Designing an antibody against a META domain-containing protein

A glutamate on one strand of the target, a META domain-containing protein from Corallincola, meets both chains of the starting antibody Fv. It pairs with a light-chain lysine, hydrogen-bonds to a light-chain tyrosine and rests against a heavy-chain alanine. Every structure and binding effect here is computed, not measured.

Target: MKENKMQRHGKKRAWCVLAFITLWPLIGCAPSDQLTPRYSLVGEWIVTSMEGTDLVTNTPITFRFAPDETIAGTGGCNQFSGAYFVENDALRFGQFMVTAMNCKKAQNAQEKHFFANMGLVNQFELAGDTLLLISGDSDIVITAKAMN

Starting antibody: VH: EVQLQESGPSLVKPSQTLSLTCSVTGDLVTKYLWSWIRKFPGNKLEYMGYIETNGDTHYHPSLKSRISITRDTSKNQYYLQLNSVTTEDTATYYCARIAPYYWGQGTSVTVSS VL: DIVLTQSPATLSVTPGDSVSLSCRASQSVGVSLHWYQQKSHESPRLLIKYGRIRVSGIPSRFSGSGSGTDFTLSINSVETEDFGMYFCQQTKSDPFTFGGGTKLEIK

Predicted starting complex, target first:
Amino acid sequence: MKENKMQRHGKKRAWCVLAFITLWPLIGCAPSDQLTPRYSLVGEWIVTSMEGTDLVTNTPITFRFAPDETIAGTGGCNQFSGAYFVENDALRFGQFMVTAMNCKKAQNAQEKHFFANMGLVNQFELAGDTLLLISGDSDIVITAKAMN
Amino acid sequence: EVQLQESGPSLVKPSQTLSLTCSVTGDLVTKYLWSWIRKFPGNKLEYMGYIETNGDTHYHPSLKSRISITRDTSKNQYYLQLNSVTTEDTATYYCARIAPYYWGQGTSVTVSS
Amino acid sequence: DIVLTQSPATLSVTPGDSVSLSCRASQSVGVSLHWYQQKSHESPRLLIKYGRIRVSGIPSRFSGSGSGTDFTLSINSVETEDFGMYFCQQTKSDPFTFGGGTKLEIK
């Protein structure tokens, strides 16, 4: 009876070694993407101002652009995630998936303004550690700083 | 259509304060980043600093002790003050919006006794 | 401070020639390198942003390439209105800095 358990563990170890092979070759097939404006978005950002309201103290709005073209973060109350799409300096977001928490009135209002502004974005600009999210009317609707 | 117009003195004496005004039409000074850039004799450009939408300022380190960039939202203007000028501050001064970039026509300032 | 070195300092050409202007950064600026044109008695005009994005309204004979430390502005078939000064600018790190310029002049 003990020998049957040891044979099961032995076979599992042999199969696990084959799982290490797959990820590295795929990175080598996209050498110029790291040299595009899209890749300059990759990382974490904290909002420092936005159109339509002042920011609520101790209620940070943060988000991360991932290399896999996903965005995730918090609007100050809820967590959100979605897709982002970039061509040159054009930027738009897919529909966000948002958690369903209810916070205090001020936090809820700030978050509503944040998602409304994100829905208007069609372009971005970068200046040092500053990210400007820009509407179709050419207005800056969100300013964010890189999180170091 | 966005337009920027520099105004101020063309001659300033050494040790005085240089004060320039940028008048903005077609945009609100509160909605963009606004900068001052100067071009020295010999075609050298220097980025002096800018003011953000929230009023925060960023200055070139070599100028930080004597530069001030401010704005007046009721007049839709922003300003450069440069204290304790010397002949090395002789330049053409430009105001400019950072994103997207629009430049004023420039104003020539000479610092001379 | 990030130093941008432009070469050549002067480039003398005949209209119709194709040219390349170099900008080299003292450290990597990623893609945060922009190209300006300044003609006599005019304000600088942005041509190329983020290394290779041509600004709306700029003729297609202008193109940019490069990243990191080595950048090139190319002008295919130079026209008479193209003569003037060309500057690169980095916006990766404060303080933002400009190159010394390349003068494009008629031969």

That glutamate is target E125. Antibody residues are marked heavy or light and numbered sequentially along each chain. Each candidate is made from, and compared with, the best design so far, called the parent.

1. Do light V31I and light F96S affect binding? They seem to: predicted binding weakens, and the parent stays. Light I31 lies against target L35, T36 and P37 just as the valine does, but light S96 loses the phenylalanine's contact with target A127 and G128. The missing ring is the likelier cause, though the mutations are not tested separately.

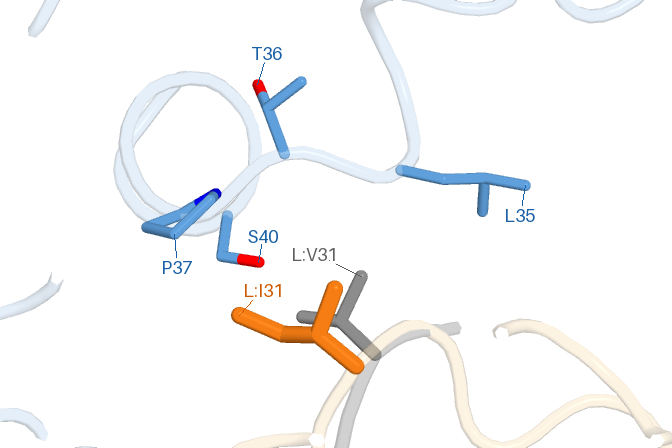
Light V31I beside target L35, T36 and P37, with the old side chain gray, the new one orange and target residues blue. In every panel, a dashed line is a polar contact in that particular model; the text follows the consensus of the predictions, so the two can differ.

2. Is a candidate with light K49N and light T91I a worse binder than the parent? Yes, it is predicted to bind far worse, and is dropped. Light K49, a framework residue, forms salt bridges with target D89 and E125, which the shorter, neutral asparagine scarcely reaches. Light I91 keeps the backbone hydrogen bond to target G128, so suspicion falls mainly on the lost lysine.

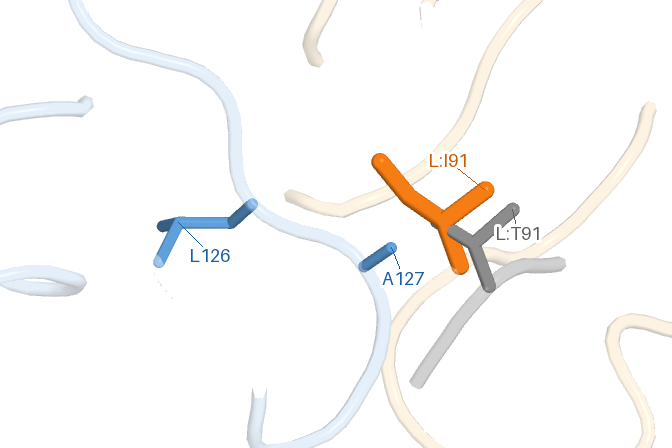
Light T91I beside target L126 and A127.

3. After light V31T, how well does the antibody bind? Probably about as well as before, so the valine stays. Threonine has a similar branched shape and still meets target L35 and T36, although it lets go of P37. That proline contact appears dispensable.

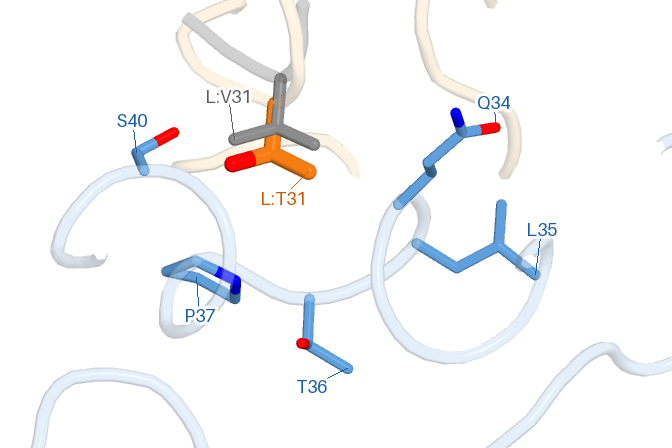
Light V31T with target L35, T36 and P37.

4. Does heavy Y32F strengthen the hold on the target? No, predicted binding stays roughly level, and the parent is kept. The tyrosine hydrogen-bonds to target D139 and the S138 backbone, and lies against both residues and I140. Phenylalanine, lacking the hydroxyl, retains only the I140 contact. Those hydrogen bonds may offer little advantage over bonds to water.

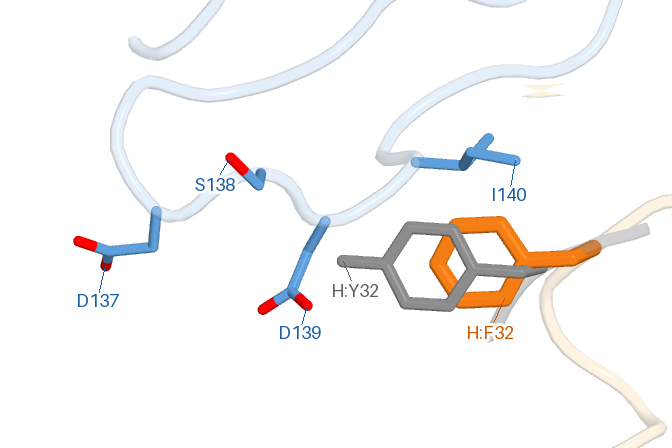
Heavy Y32F next to target S138, D139 and I140.

5. True or false: would heavy L33A with heavy T53D boost affinity? False; predicted affinity falls sharply, and neither is kept. In the parent, heavy L33 rests on target L132 and heavy T53 hydrogen-bonds to target S49. The candidate cannot be placed reliably on the target, so its contacts are unknown. Shrinking a hydrophobic side chain could be costly, as could introducing a charge.

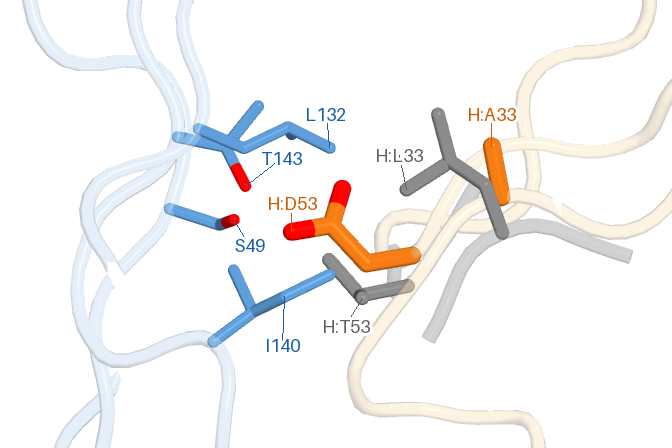
Heavy L33A and T53D, laid onto the parent's pose, near target S49, L132, I140 and T143.

6. Does light G30D make a difference to binding? It seems to: predicted binding improves, and this candidate becomes the parent. The glycine has no lasting contact with the target, whereas aspartate settles against target L35 and Y39. No salt bridge appears, so the gain may come from added contact surface or a less flexible loop.

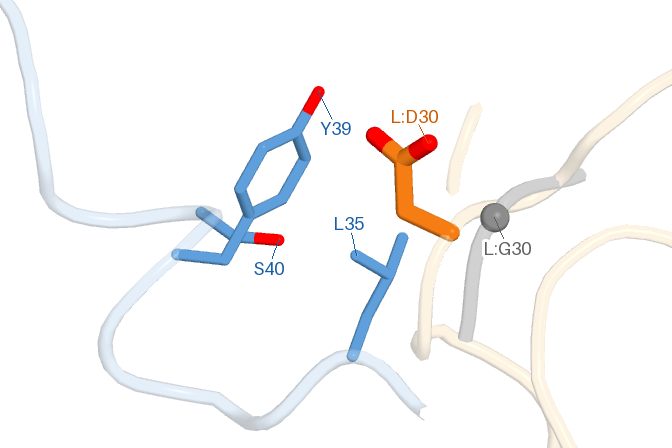
Light G30D with target L35, Y39 and S40.

7. Is the antibody a worse binder after heavy A99S and light D30T, I53H and T91A? Yes, it is predicted to bind far worse, and the parent stays. Heavy S99 adds a hydrogen bond to target E125. Light T30 trades contact with target L35 and Y39 for a hydrogen bond to S40. Light H53 leaves target D89, touches P37 and hydrogen-bonds to N88, while light A91 keeps its backbone bond to target G128. The new polar bonds apparently fail to repay what is given up, but no single mutation can be blamed.

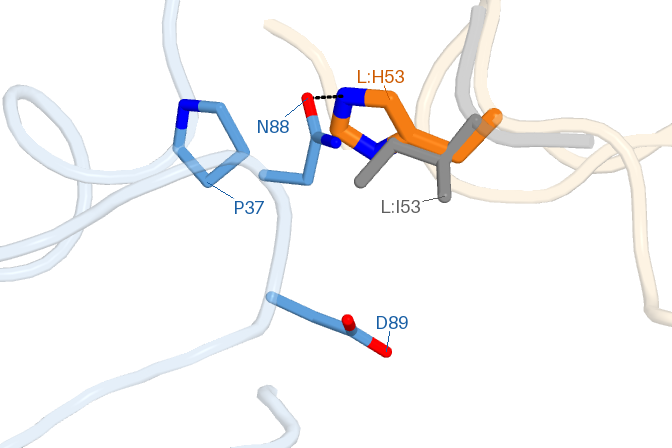
Light I53H beside target P37, N88 and D89.

8. How well does the antibody bind after heavy K31R? Probably less well than before, so the lysine stays. Heavy K31, paired with target D139 in the starting design, forms a salt bridge with target E51 in this parent. Arginine makes the same bridge, so the contacts do not explain the loss.

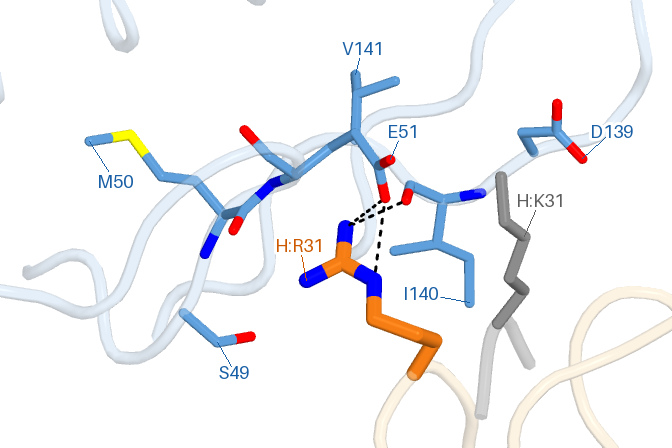
Heavy K31R near target E51, D139 and I140.

9. Do heavy L33F and heavy A99V strengthen the hold on the target? Yes, modelled binding strengthens, and both are carried forward. Where leucine meets only target L132, heavy F33 spreads across T130, L132, I140 and T143. Heavy V99 only grazes target E125, against which the alanine sits. Elsewhere, heavy K31 gains contact with target D139 and a backbone bond to I140, and heavy Y32 bonds to target E125. The links from heavy T53 to target S49 and from light K49 to target E125 disappear. The ring's wider coverage of the strands plausibly drives the gain, though the valine may contribute.

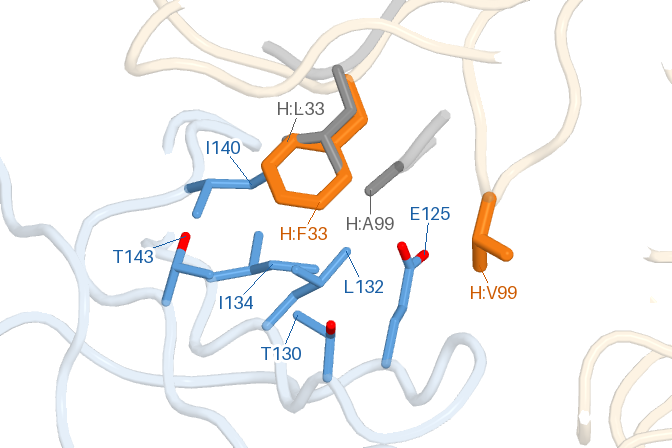
Heavy L33F and A99V with target E125, T130, L132, I134, I140 and T143.

10. True or false: would heavy F33S with light V31I raise affinity? False; computed affinity drops steeply, and the parent stands. There, heavy F33 covers the patch around target L132, and light V31 touches target L35 and T36. The candidate has no dependable pose to compare, but a small polar serine seems a poor substitute for the ring, echoing the earlier candidate with alanine there.

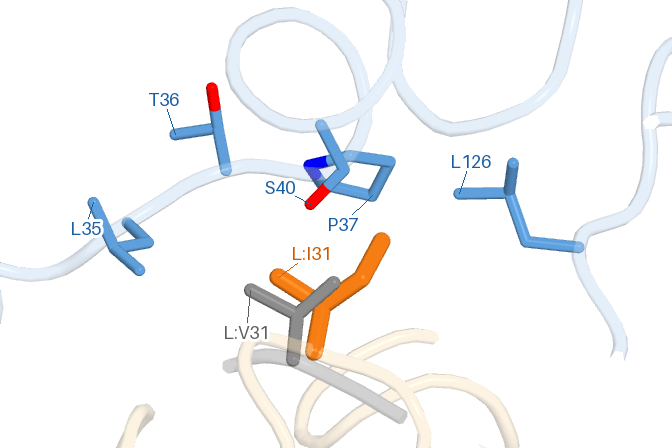
Light V31I, laid onto the parent's pose, near target L35, T36 and P37.

11. Do heavy R97K and light T91A affect binding? They don't appear to in the prediction, and neither is kept. Arginine and lysine at heavy 97 both merely brush target S138. Light 91 bonds to target G128 through its backbone, which alanine supplies just as threonine does. Heavy Y32 loses its hydrogen bond to target E125 at no evident cost.

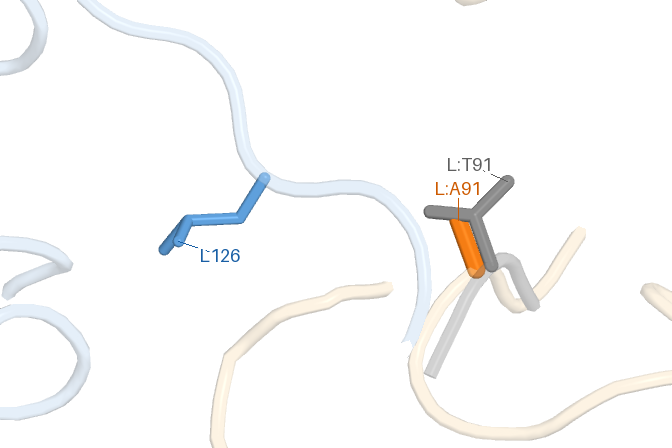
Light T91A beside target L126.

12. Is a candidate with heavy Y32Q and P100G plus light T91K and K92Y a worse binder than the parent? No, it is predicted to bind better, and becomes the parent. Light K91 adds a salt bridge to target E125 while keeping the G128 backbone bond. Heavy Q32 stays against target I140 and bonds to the S138 backbone instead of E125. Heavy 100 has no stable contact before or after, and light 92 only skims the target, at G128 and D129 before and G10, K12 and G128 after. The antibody also shifts: heavy R97 bonds to target S138, heavy V99 meets target I134 and S138, and heavy K31 gives up its contacts with target D139 and I140. Heavy D27 moves away from target D139, perhaps easing repulsion between the acids. With so much changing, the credit cannot be assigned.

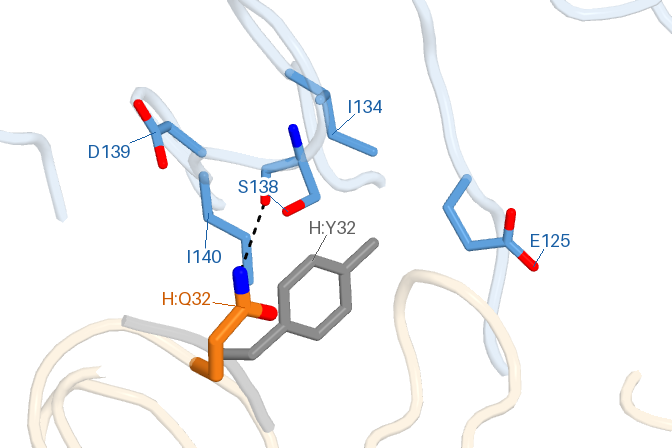
Heavy Y32Q among target E125, S138, D139 and I140.

13. After heavy Q32N and light K91A, how well does the antibody bind? Probably about as well as before, so the parent is retained. Heavy N32 preserves the glutamine's contacts with target S138 and I140. Light A91 loses the salt bridge to target E125 but keeps the G128 bond. Heavy K31 and T53 gain contacts with target I140, while heavy D27 again approaches target D139. Either the bridge is worth little or other changes offset its loss.

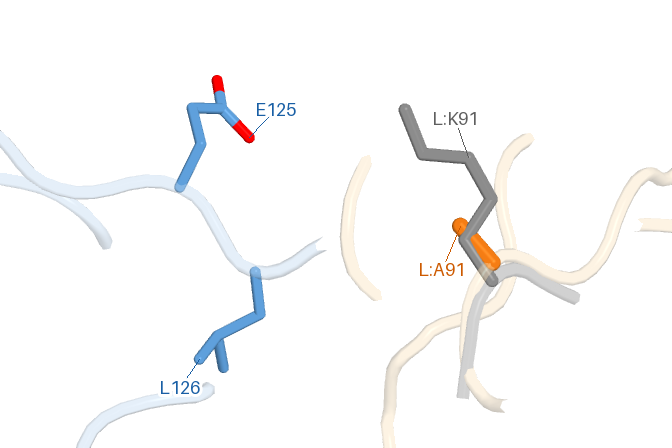
Light K91A next to target E125 and L126.

14. Do heavy F33R and light D30E tighten the hold on the target? No, predicted binding gets much weaker, and both are discarded. Heavy R33 still lies on target T130, L132 and I140 but loses T143, and light E30 exchanges contact with target L35 for a hydrogen bond to S40. Heavy Q32, E52 and R97 also lose their links to target I140, K145 and S138, respectively. Placing a charge on a largely nonpolar patch is a likely cause, though the light mutation may share the blame.

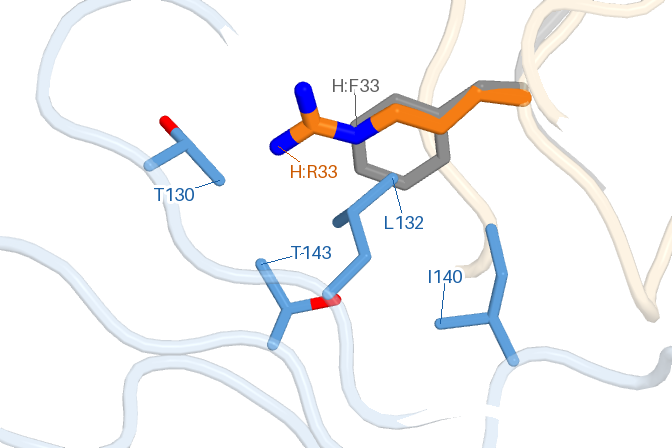
Heavy F33R with target T130, L132, I140 and T143.

15. True or false: would heavy I98M boost affinity? False; predicted affinity stays level, and the isoleucine remains. Methionine reaches target A127, where isoleucine has no persistent contact, and light K49 regains its salt bridge to target E125. Extra contacts need not pay, perhaps because holding a flexible side chain still has its own cost.

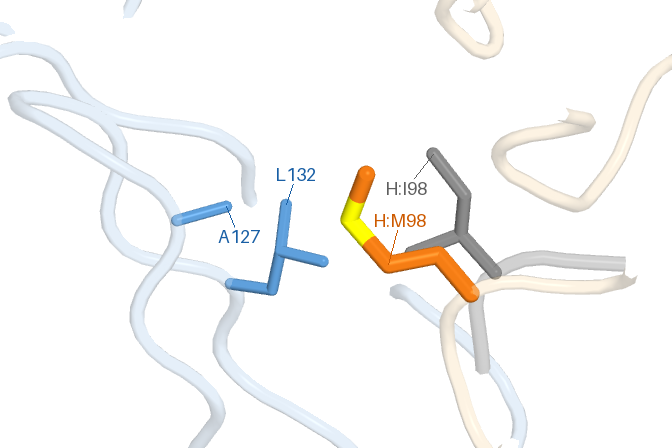
Heavy I98M near target A127 and L132.

16. Does light I53L alter binding? Not noticeably in the prediction, so the parent is unchanged. Both isomers sit against target N88 and D89, suggesting that this spot tolerates either shape. The bridge from light K49 to target E125 returns here too, again without apparent benefit.

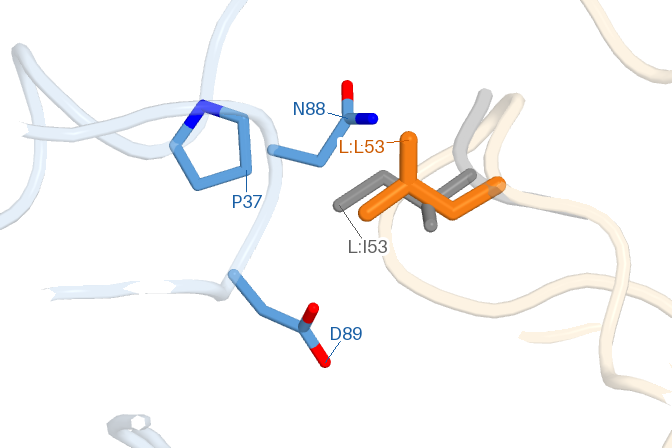
Light I53L beside target P37, N88 and D89.

The best design overall is candidate 12, which carries heavy Y32Q, L33F, A99V and P100G with light G30D, T91K and K92Y. It is predicted to bind far better than the starting antibody, and its interface is modelled with confidence.

Final antibody: VH: EVQLQESGPSLVKPSQTLSLTCSVTGDLVTKQFWSWIRKFPGNKLEYMGYIETNGDTHYHPSLKSRISITRDTSKNQYYLQLNSVTTEDTATYYCARIVGYYWGQGTSVTVSS VL: DIVLTQSPATLSVTPGDSVSLSCRASQSVDVSLHWYQQKSHESPRLLIKYGRIRVSGIPSRFSGSGSGTDFTLSINSVETEDFGMYFCQQKYSDPFTFGGGTKLEIK

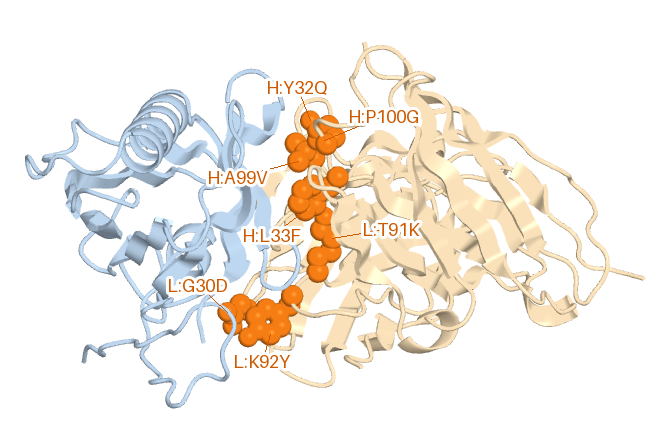
The whole final complex, with the target pale blue, the antibody pale orange and side chains that differ from the start as orange spheres.

So what does this target want? On the heavy chain, the predictions favor a large nonpolar side chain at position 33, with phenylalanine covering target T130, L132, I140 and T143. Every candidate with alanine, serine or arginine there fares far worse, although each carries a second mutation. Heavy V99 extends that coverage to target I134, while heavy K31 and E52 pair with target E51 and K145. Lysine is preferred to arginine at heavy 31, whereas heavy 32 accepts rings or amides that touch target I140.

On the light chain, the predictions favor aspartate at 30 and valine or threonine at 31, both against target L35. They also favor keeping light K49 beside target D89, isoleucine or leucine at light 53, and the ring of light F96 over target A127 and G128. Light Y50 and heavy Y101 hydrogen-bond to target E125, though neither is tested by mutation. Light 91 holds target G128 through its backbone with every side chain tried, and its salt bridge seems optional. The changes to avoid appear to be stripping the rings from heavy 33 or light 96, neutralizing light 49, and trading snug packing for extra hydrogen bonds.